# Reading a nanobody interface on a Runella phosphatase

The target is a protein-tyrosine-phosphatase from Runella: MPFSFLKRKRTVAGYAPSSPFTVDVHAHILPGLDNGPEIIEESILLLQEMAAAGVRKIIATPHIMGDYYRNTAATIESCLARIRSELQRKCISIELEAAAEYYLDISLISSLENNQPLLTIADTYLLLETNIVGMPSFLGEAIRLARQRNLVIVLAHPERYHYLQQNFNLVMDLHRQGVLFQVNLGSWASSHQGTRMLAERLVSEGLVSFVGSNVHNLRDWNQAHEALRSVTFAKLVEKGLLNQHLL

The starting nanobody, numbered sequentially like the target: EVQLVESGGGVVQPGGSLRLSCAASGFTLSRYFMYWYRQAAGIERELIASIDYSGEIQYVDSVKGRFTISRDNSENTMYLQMNSLRAEDTGLYYCARVKGPGPSDDLDELYWGQGTLVTVSS

Co-folded model of the target and the binder:
């Protein structure tokens, strides 16, 4: 017994902050809607693990991609109702809402132009994913159209985009246009050097507005969960994240 | 069941051209994010070009203006036309398909071909 107490020590990296990751803004946890869980049982197991780690609220963000993923508010709300019922039955204390992760394609541009309803976070934030290789041809137009609708573009996992990894001036240009950045948990420790370096720079420059797990399964969550113990996550909490304001 | 077979590599002088092919089977090529990668000796694979399900094409700066992706959906084949080749373009060229519907450059989230060798030498 005394030996176990003497082996307990604080690490500089893990000064055990009381500010856990409580709101996730990027997760593929709704069953049967995209490349996340296929069945509700898989979703529930994932949600149990996230709740056990201190997550209190998840904004599910299933993919919407032209004709490929044709999720609607109705199909998403139906899935949400089913999961919420199961969470209550199993006494899993986690709040669940839904938005979407939109791929920047011509279908999304058309929806913006024609004032079609969009699935947003807090009626304000449009979570957007782009091509990773080169500068997206529609990005400027998407920003302009979103602004006309009083929406704010949140660019998902910008650290993965090679066109941003190789030109930080583009990051600053997007920031000046009002684009917010959502960085994936653990990107600052990614084995991919470009992703890691850009994630670290986004953190050091104070440009991270949201963090998200981007989980599709338990393996994704285990990796994201490990990142919560990092010095980098502690710094992000200290600098202020918009995640908590979505409670 | 997913298969990607690259061909068209060879030896060419600086300033020359080659056209690479990526024949796909077991899936419809136009439904997925498709990439070209290259790998020089002793270096990790480098993503150089993409075409997505909507037909949008993007290139990294080092090949932009010299390389052109195209595809023939009736043959389920993607192409890379490489012009103005340089010594630094020497390497093994791979096509890759993202396993899921969205974009990803995580090497474990890609299906790979065997590669085709391009050598640019005088």
């Amino acid at each position: 017994m005394p030996f176990s107490f003497l082996k307990r020590k604080r690490t500089v990296a893990g000064y055990a902050p009381s500010s856990p990751f409580t709101v996730d803004v990027h997760a593929h946890i709704l069953p049967g809607l995209d490349n996340g869980p296929e069945i509700i049982e898989e979703s529930i197991l994932l949600l149990q693990e996230m709740a056990a780690a201190g997550v209190r609220k998840i904004i599910a963000t299933p993919h919407i991609m032209g004709d490929y993923y044709r999720n609607t508010a109705a199909t998403i709300e139906s899935c949400l109702a089913r999961i919420r019922s199961e969470l209550q039955r199993k006494c899993i204390s986690i709040e669940l809402e839904a938005a979407a992760e939109y791929y920047l394609d011509i279908s999304l541009i058309s929806s913006l132009e024609n004032n079609q309803p969009l699935l947003t976070i807090a009626d304000t934030y449009l979570l957007l994913e782009t091509n990773i290789v080169g500068m997206p041809s529609f990005l400027g137009e998407a920003i302009r159209l979103a602004r006309q609708r009083n929406l704010v573009i949140v660019l998902a996992h910008p650290e993965r985009y090679h066109y941003l990894q190789q030109n930080f001036n583009l990051v600053m240009d997007l920031h000046r246009q009002g684009v917010l950045f959502q960085v994936n948990l653990g990107s600052w420790a990614s084995s991919h050097q470009g992703t890691r370096m850009l994630a670290e720079r986004l953190v050091s420059e104070g440009l991270v507005s949201f963090v998200g797990s981007n989980v599709h399964n338990l393996r994704d969550w285990n990796q994201a969960h490990e990142a919560l113990r990092s010095v980098t996550f502690a710094k992000l909490v200290e600098k202020g994240l918009l995640n908590q304001h979505l409670l | 069941e997913v298969q990607l077979v690259e061909s068209g590599g060879g030896v060419v002088q600086p300033g020359g051209s080659l056209r690479l092919s990526c024949a796909a089977s077991g899936f419809t090529l136009s439904r997925y994010f498709m990439y070209w990668y290259r790998q020089a000796a002793g270096i990790e694979r480098e993503l150089i070009a993409s075409i997505d399900y909507s037909g949008e094409i993007q290139y990294v700066d080092s090949v932009k203006g010299r390389f052109t992706i195209s595809r023939d959906n009736s043959e389920n084949t993607m192409y890379l036309q490489m012009n103005s080749l340089r010594a630094e373009d020497t390497g093994l060229y791979y096509c890759a398909r993202v396993k899921g519907p969205g974009p990803s450059d995580d090497l474990d989230e890609l299906y790979w071909g065997q590669g085709t060798l391009v050598t640019v030498s005088s």

All structures and binding changes here are computed, not measured, and reflect how a predictive model judges each variant's interface.

## CDR2 and its neighbours

The first candidate is p.Arg31Asn + p.Gln58Phe. In the binder's CDR1, Arg31 grazes target Tyr68. In CDR2, Gln58 lies against target Asn131, Val133 and Gly134 and hydrogen-bonds to the Met135 backbone.

Predicted binding is better, and both edits are kept. Asn31 remains peripheral, while Phe58 trades the hydrogen bond for contact with target Pro136. A flat, nonpolar ring probably suits this loop, though neither edit is tested alone.

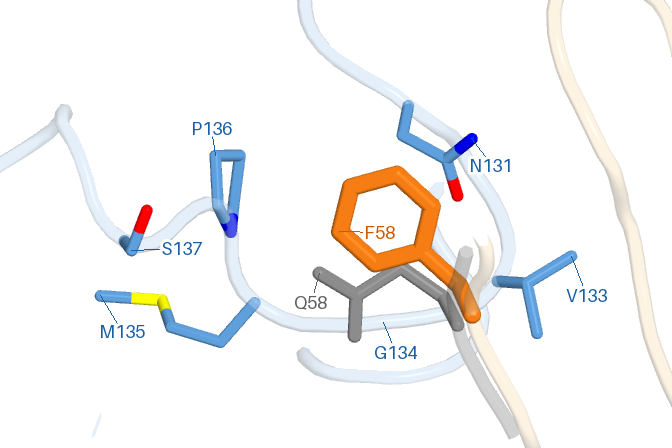
The edit p.Gln58Phe, old side chain gray and new orange, beside target Asn131, Val133 and Pro136 in blue. Only one of the repeated predictions is pictured each time, with dashes for its possible hydrogen bonds; some don't hold up in repeat predictions, and the text doesn't count them.

Next comes p.Asp52Met + p.Phe58Tyr + p.Pro101Ile. Binder Asp52 hydrogen-bonds to target Tyr103, Phe58 covers the target's Val133 loop, and Pro101 in CDR3 meets target Asn35, His63, Tyr68 and Tyr69.

This candidate is predicted to bind worse than the best design so far. All three new side chains still touch the target, but the hydrogen bonds from binder positions 50 and 52 disappear. Nonpolar contact may not make up for them.

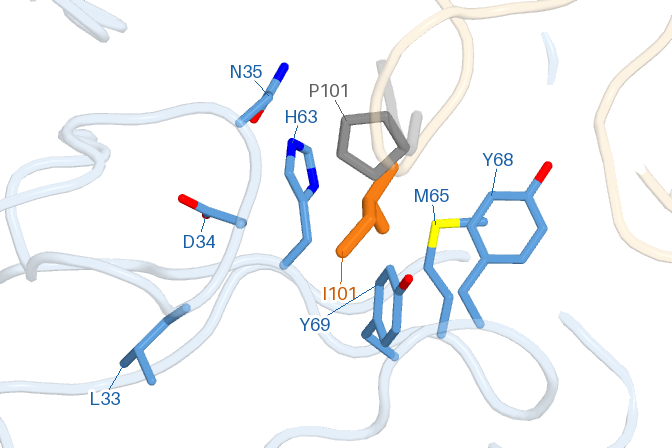
The edit p.Pro101Ile with target His63, Met65, Tyr68 and Tyr69.

In p.Ile57Thr + p.Phe58Glu, one edit changes a CDR2 residue with no lasting contact, and the other replaces the ring on the target's Val133 loop.

Modelled binding worsens. Thr57 stays uninvolved, Glu58 misses target Pro136, and binder Asp105 loses its salt bridge to target Arg160. A carboxylate, which is costly to remove from water, likely fits this loop poorly.

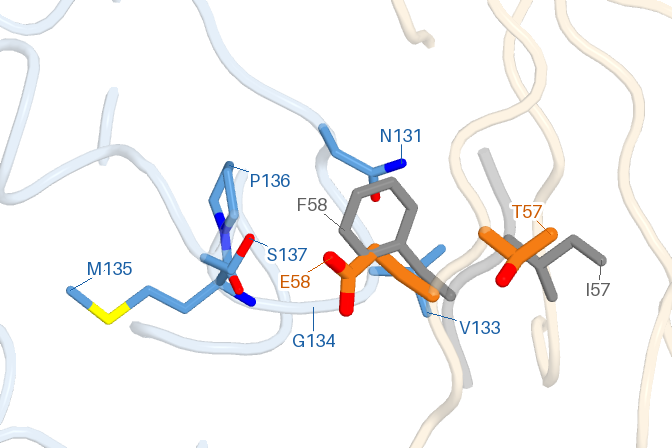
The edits p.Ile57Thr + p.Phe58Glu by the target loop from Asn131 to Ser137.

## Polar contacts in CDR3 and CDR2

The pair p.Gly102Arg + p.Asp105Glu alters CDR3. Gly102 skims target His63, Met65 and Glu129, while binder Asp105 rests on target Ile132 and pairs with Arg160.

The prediction is for worse binding. Arg102 forms a salt bridge with target Glu129 but also approaches the positive Arg160, with which Glu105 still pairs. Binder Ser50 and Asp52 lose their hydrogen bonds. Repulsion and added bulk may outweigh the new attraction.

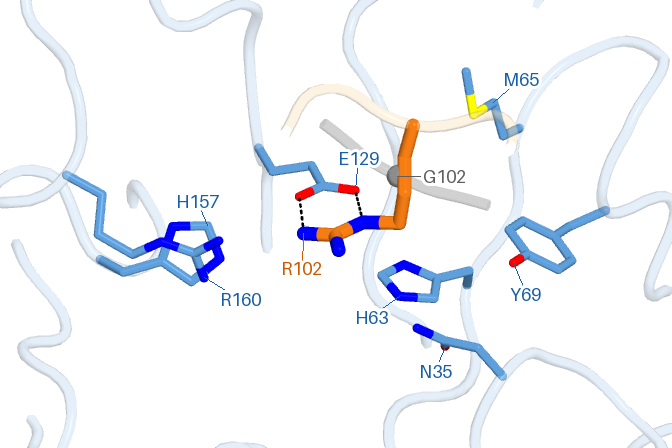
The edit p.Gly102Arg among target His63, Glu129 and Arg160.

With p.Tyr53Phe + p.Asp105Ser, the binder's partner for target Arg160 changes again, along with Tyr53. That CDR2 residue sits against target Met65, Tyr68 and Tyr103 and hydrogen-bonds to the target's own Asp105.

Binding is expected to be worse. Phe53 loses the hydrogen bond and the Tyr68 contact, and Ser105 bonds to the backbone of target Arg160 in place of the salt bridge. Either change could be responsible.

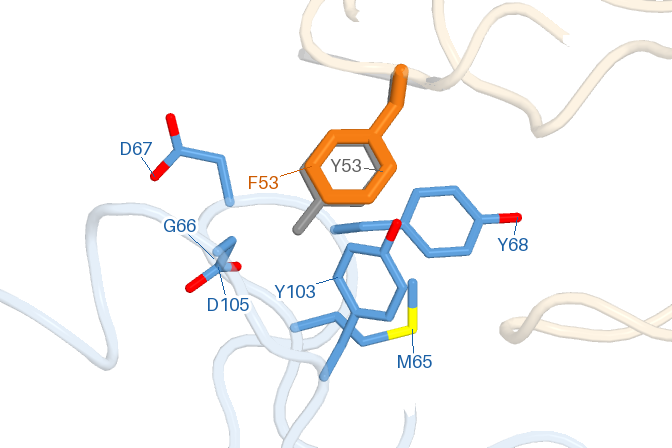
The edit p.Tyr53Phe near target Met65, Tyr68, Tyr103 and Asp105.

The candidate p.Ser50Gln + p.Phe58Leu changes two CDR2 residues facing the same loop. Ser50 hydrogen-bonds to target Asn131 and, like Phe58, touches target Val133.

It is predicted to bind far worse, and the model cannot place it reliably. Glutamine may be too long for serine's space, or leucine may cover the loop less well than a ring.

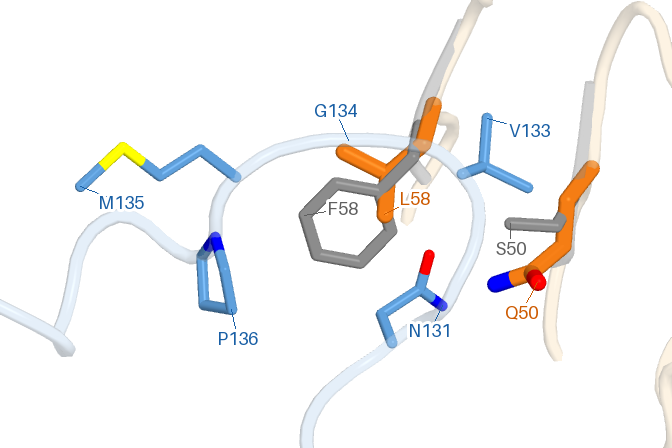
The edits p.Ser50Gln + p.Phe58Leu with target Asn131, Val133 and Pro136.

## Aromatic side chains across the CDRs

Two tyrosines enter CDR3 in p.Gly102Tyr + p.Leu110Tyr. Gly102 has only glancing contacts around target Met65, and Leu110 has no steady partner.

Modelled binding improves, making this the best design so far. Tyr102 merely brushes target Met65 and Tyr110 makes no lasting contact, so their own contacts do not explain the gain. Binder Asp105 now reaches target Ser190 and His192, suggesting that CDR3 settles differently.

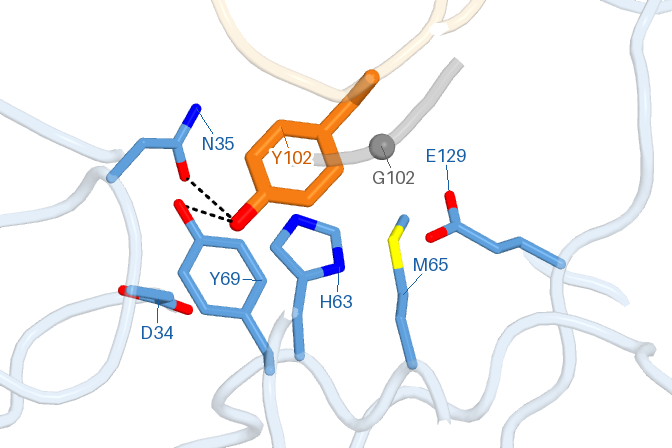
The edit p.Gly102Tyr with target His63, Met65 and Tyr69.

On that background comes p.Phe33Thr + p.Phe58Tyr + p.Asp105Thr. Phe33 in CDR1 presses on target Met65 and Tyr103, Phe58 covers the target's Val133 loop, and binder Asp105 hydrogen-bonds to target Ser190.

The model expects worse binding. Thr33 loses steady contact, while Thr105 touches target Arg160 and His192 without the Ser190 bond. Tyr58 keeps the same neighbours, so the other two edits are likelier causes.

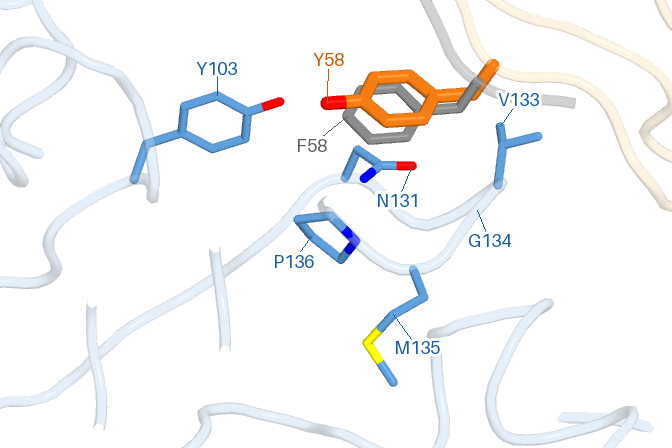
The edit p.Phe58Tyr against target Asn131, Val133, Gly134 and Pro136.

The set p.Tyr32Phe + p.Ser50Leu + p.Asp52Ile makes three binder positions less polar. Tyr32 grazes target Tyr68, while Ser50 and Asp52 hydrogen-bond to target Asn131 and Tyr103, respectively.

Predicted binding is much worse, with no dependable arrangement of the complex. Leucine and isoleucine side chains cannot form those bonds, and they may also crowd the interface.

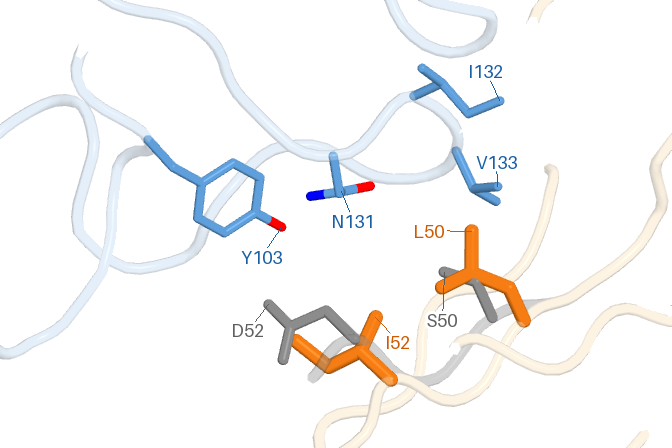
The edits p.Ser50Leu + p.Asp52Ile near target Tyr103, Asn131 and Val133.

Next is p.Ser50Arg + p.Tyr53Phe + p.Tyr102Phe. Binder Ser50 bonds to target Asn131, Tyr53 bonds to target Asp105 and the Gly66 backbone, and Tyr102 lightly touches target Met65.

This combination is expected to bind far worse and yields no trustworthy pose. Every candidate that enlarges Ser50 shares this result, which suggests a tight space, although each carries other edits too.

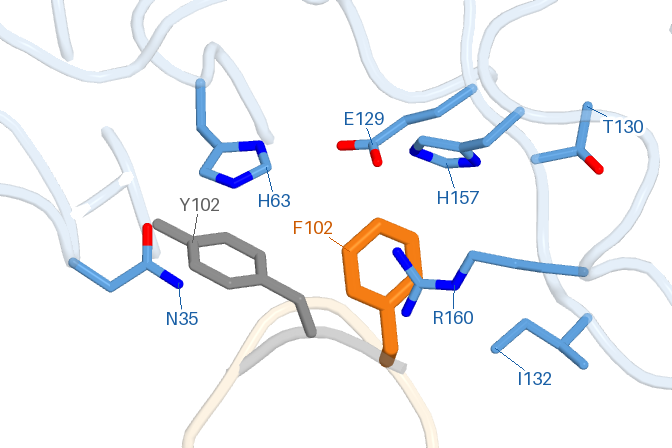
The edit p.Tyr102Phe with target His63, Glu129, His157 and Arg160.

## The middle of CDR3

In p.Val98Pro + p.Tyr102Val + p.Asp105Gly, all the edits fall in CDR3. Val98 has no steady contact, Tyr102 brushes target Met65, and binder Asp105 engages target Ser190 and His192.

Better binding is predicted, and all three edits carry forward. Val102 nestles against target Tyr103, Glu129 and His157, and its backbone hydrogen-bonds to Arg160. Binder Ser104 gains a backbone bond to target Thr195, although Ser50 loses its contacts. Compact valine seems to fit here, perhaps helped by rigid proline and flexible glycine reshaping the loop.

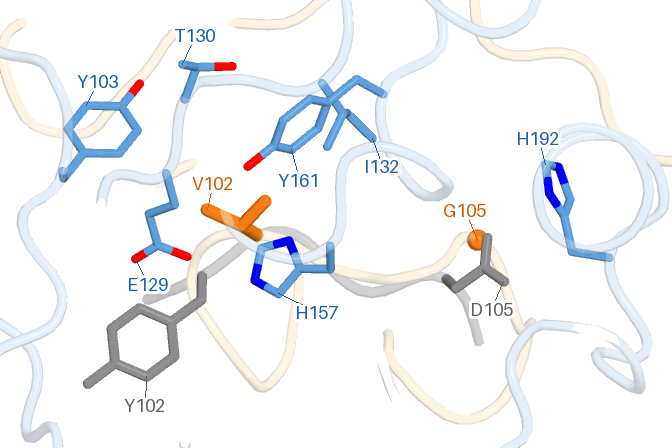
The edits p.Tyr102Val + p.Asp105Gly with target Tyr103, Glu129, His157 and His192.

The candidate p.Val102Ala + p.Gly105Ser revisits the valine beside target Tyr103, Glu129 and His157, and the glycine that skims target His192.

Computed binding becomes far worse. Ala102 holds none of valine's contacts, and Ser105 only grazes target His192 and Thr195. Alanine is probably too small to fill the site, though losing glycine's flexibility may contribute.

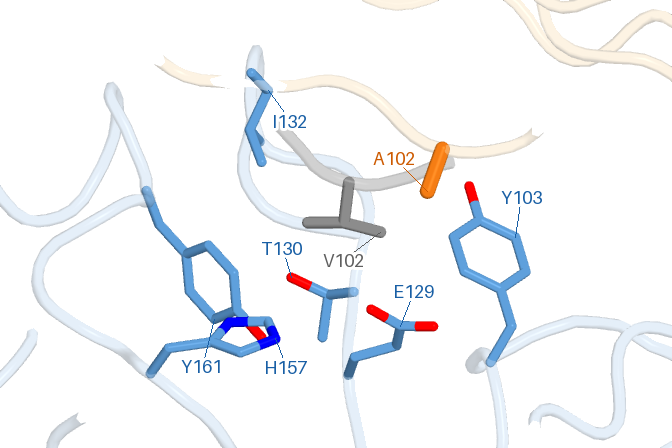
The edit p.Val102Ala beside target Tyr103, Glu129 and His157.

## Around target Tyr68 and Tyr103

The set p.Phe33Val + p.Gly100Leu + p.Asp106Asn spans CDR1 and CDR3. Phe33 lies against target Met65, Tyr68 and Tyr103, Gly100 just reaches target Asn35, and Asp106 hydrogen-bonds to target Ser191.

The model predicts far worse binding and finds no reliable placement. Losing the ring at position 33 is a plausible cause, as with threonine earlier, but leucine could also distort CDR3.

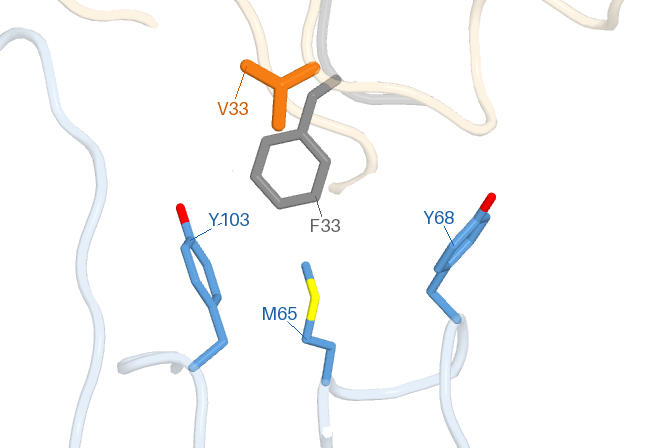
The edit p.Phe33Val with target Met65, Tyr68 and Tyr103.

In p.Asn31Met + p.Tyr53Asp, binder Asn31 starts at the fringe of target Tyr68. Tyr53 covers target Met65, Tyr68 and Tyr103 and bonds to target Gly66 and Asp105.

Expected binding is much worse, and the pose is too uncertain to read. Aspartate removes the ring and would put a negative charge near target Asp105, making it the likelier cause.

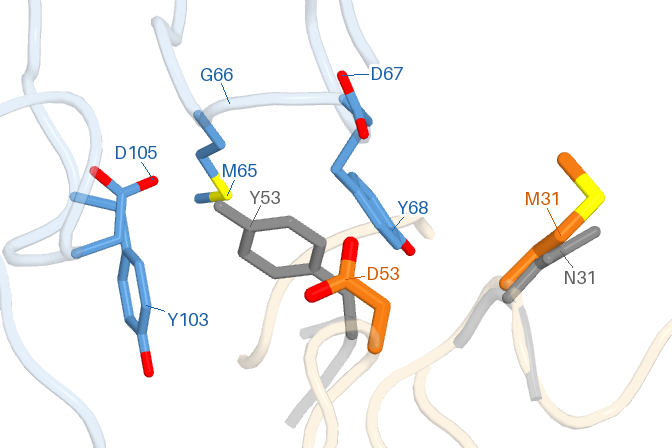
The edits p.Asn31Met + p.Tyr53Asp, laid onto the earlier design's pose, near target Met65, Tyr68, Tyr103 and Asp105.

The pair p.Asp52Pro + p.Tyr59Phe changes CDR2, where Asp52 hydrogen-bonds to target Tyr103 and Tyr59 grazes target Val133.

It is predicted to bind worse. Phe59 keeps the faint contact, but Pro52 has no steady partner. The lost hydrogen bond may outweigh new contacts from binder Glu56 and Phe58 to target Ser137 and Pro136.

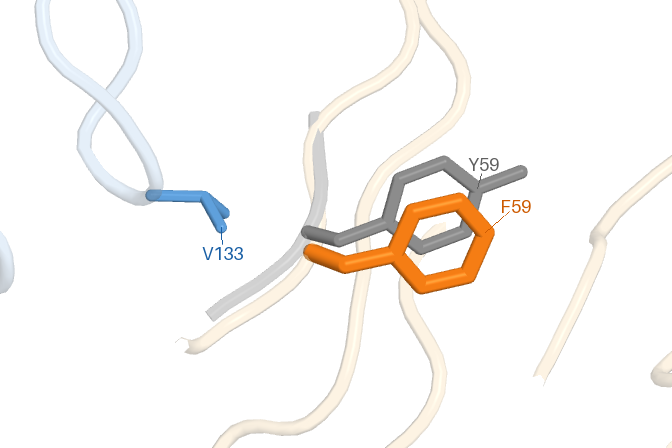
The edit p.Tyr59Phe beside target Val133.

## The interface as a whole

The best design overall carries p.Arg31Asn + p.Gln58Phe + p.Val98Pro + p.Gly102Val + p.Asp105Gly + p.Leu110Tyr. It is predicted to bind far better than the start, with a confidently modelled interface.

Its sequence: EVQLVESGGGVVQPGGSLRLSCAASGFTLSNYFMYWYRQAAGIERELIASIDYSGEIFYVDSVKGRFTISRDNSENTMYLQMNSLRAEDTGLYYCARPKGPVPSGDLDEYYWGQGTLVTVSS

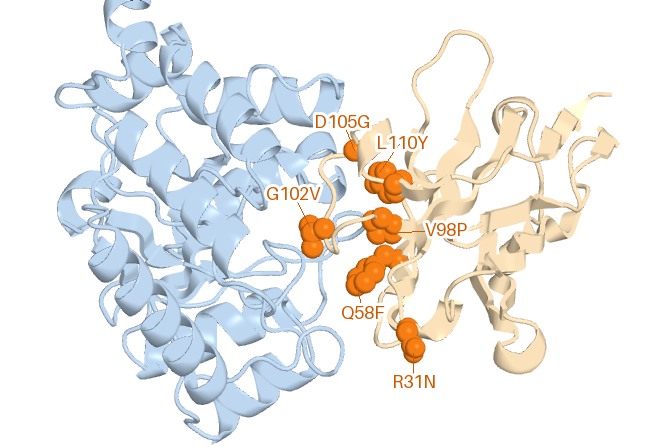
The final complex, target pale blue and binder pale orange, with side chains that differ from the start as orange spheres.

Against this target, the predictions favor aromatic binder residues on two patches: Phe33 and Tyr53 over target Met65, Tyr68 and Tyr103, and Phe58 on the target's Val133 loop. They also favor keeping the hydrogen bonds of binder Asp52 and Tyr53, and a small residue at position 50.

In CDR3, the preferred arrangement has Pro101 against target His63, Met65 and Tyr69, a compact, branched Val102, and glycine at 105. Binder Asp106 and Asp108 add polar links to target Ser191 and Arg219.

The predictions disfavor bulk at binder position 50, nonpolar replacements at 52, loss of the ring at 33, acidic side chains at 53 or 58, and arginine or alanine at 102. Because every candidate combines edits, each of these preferences remains an inference.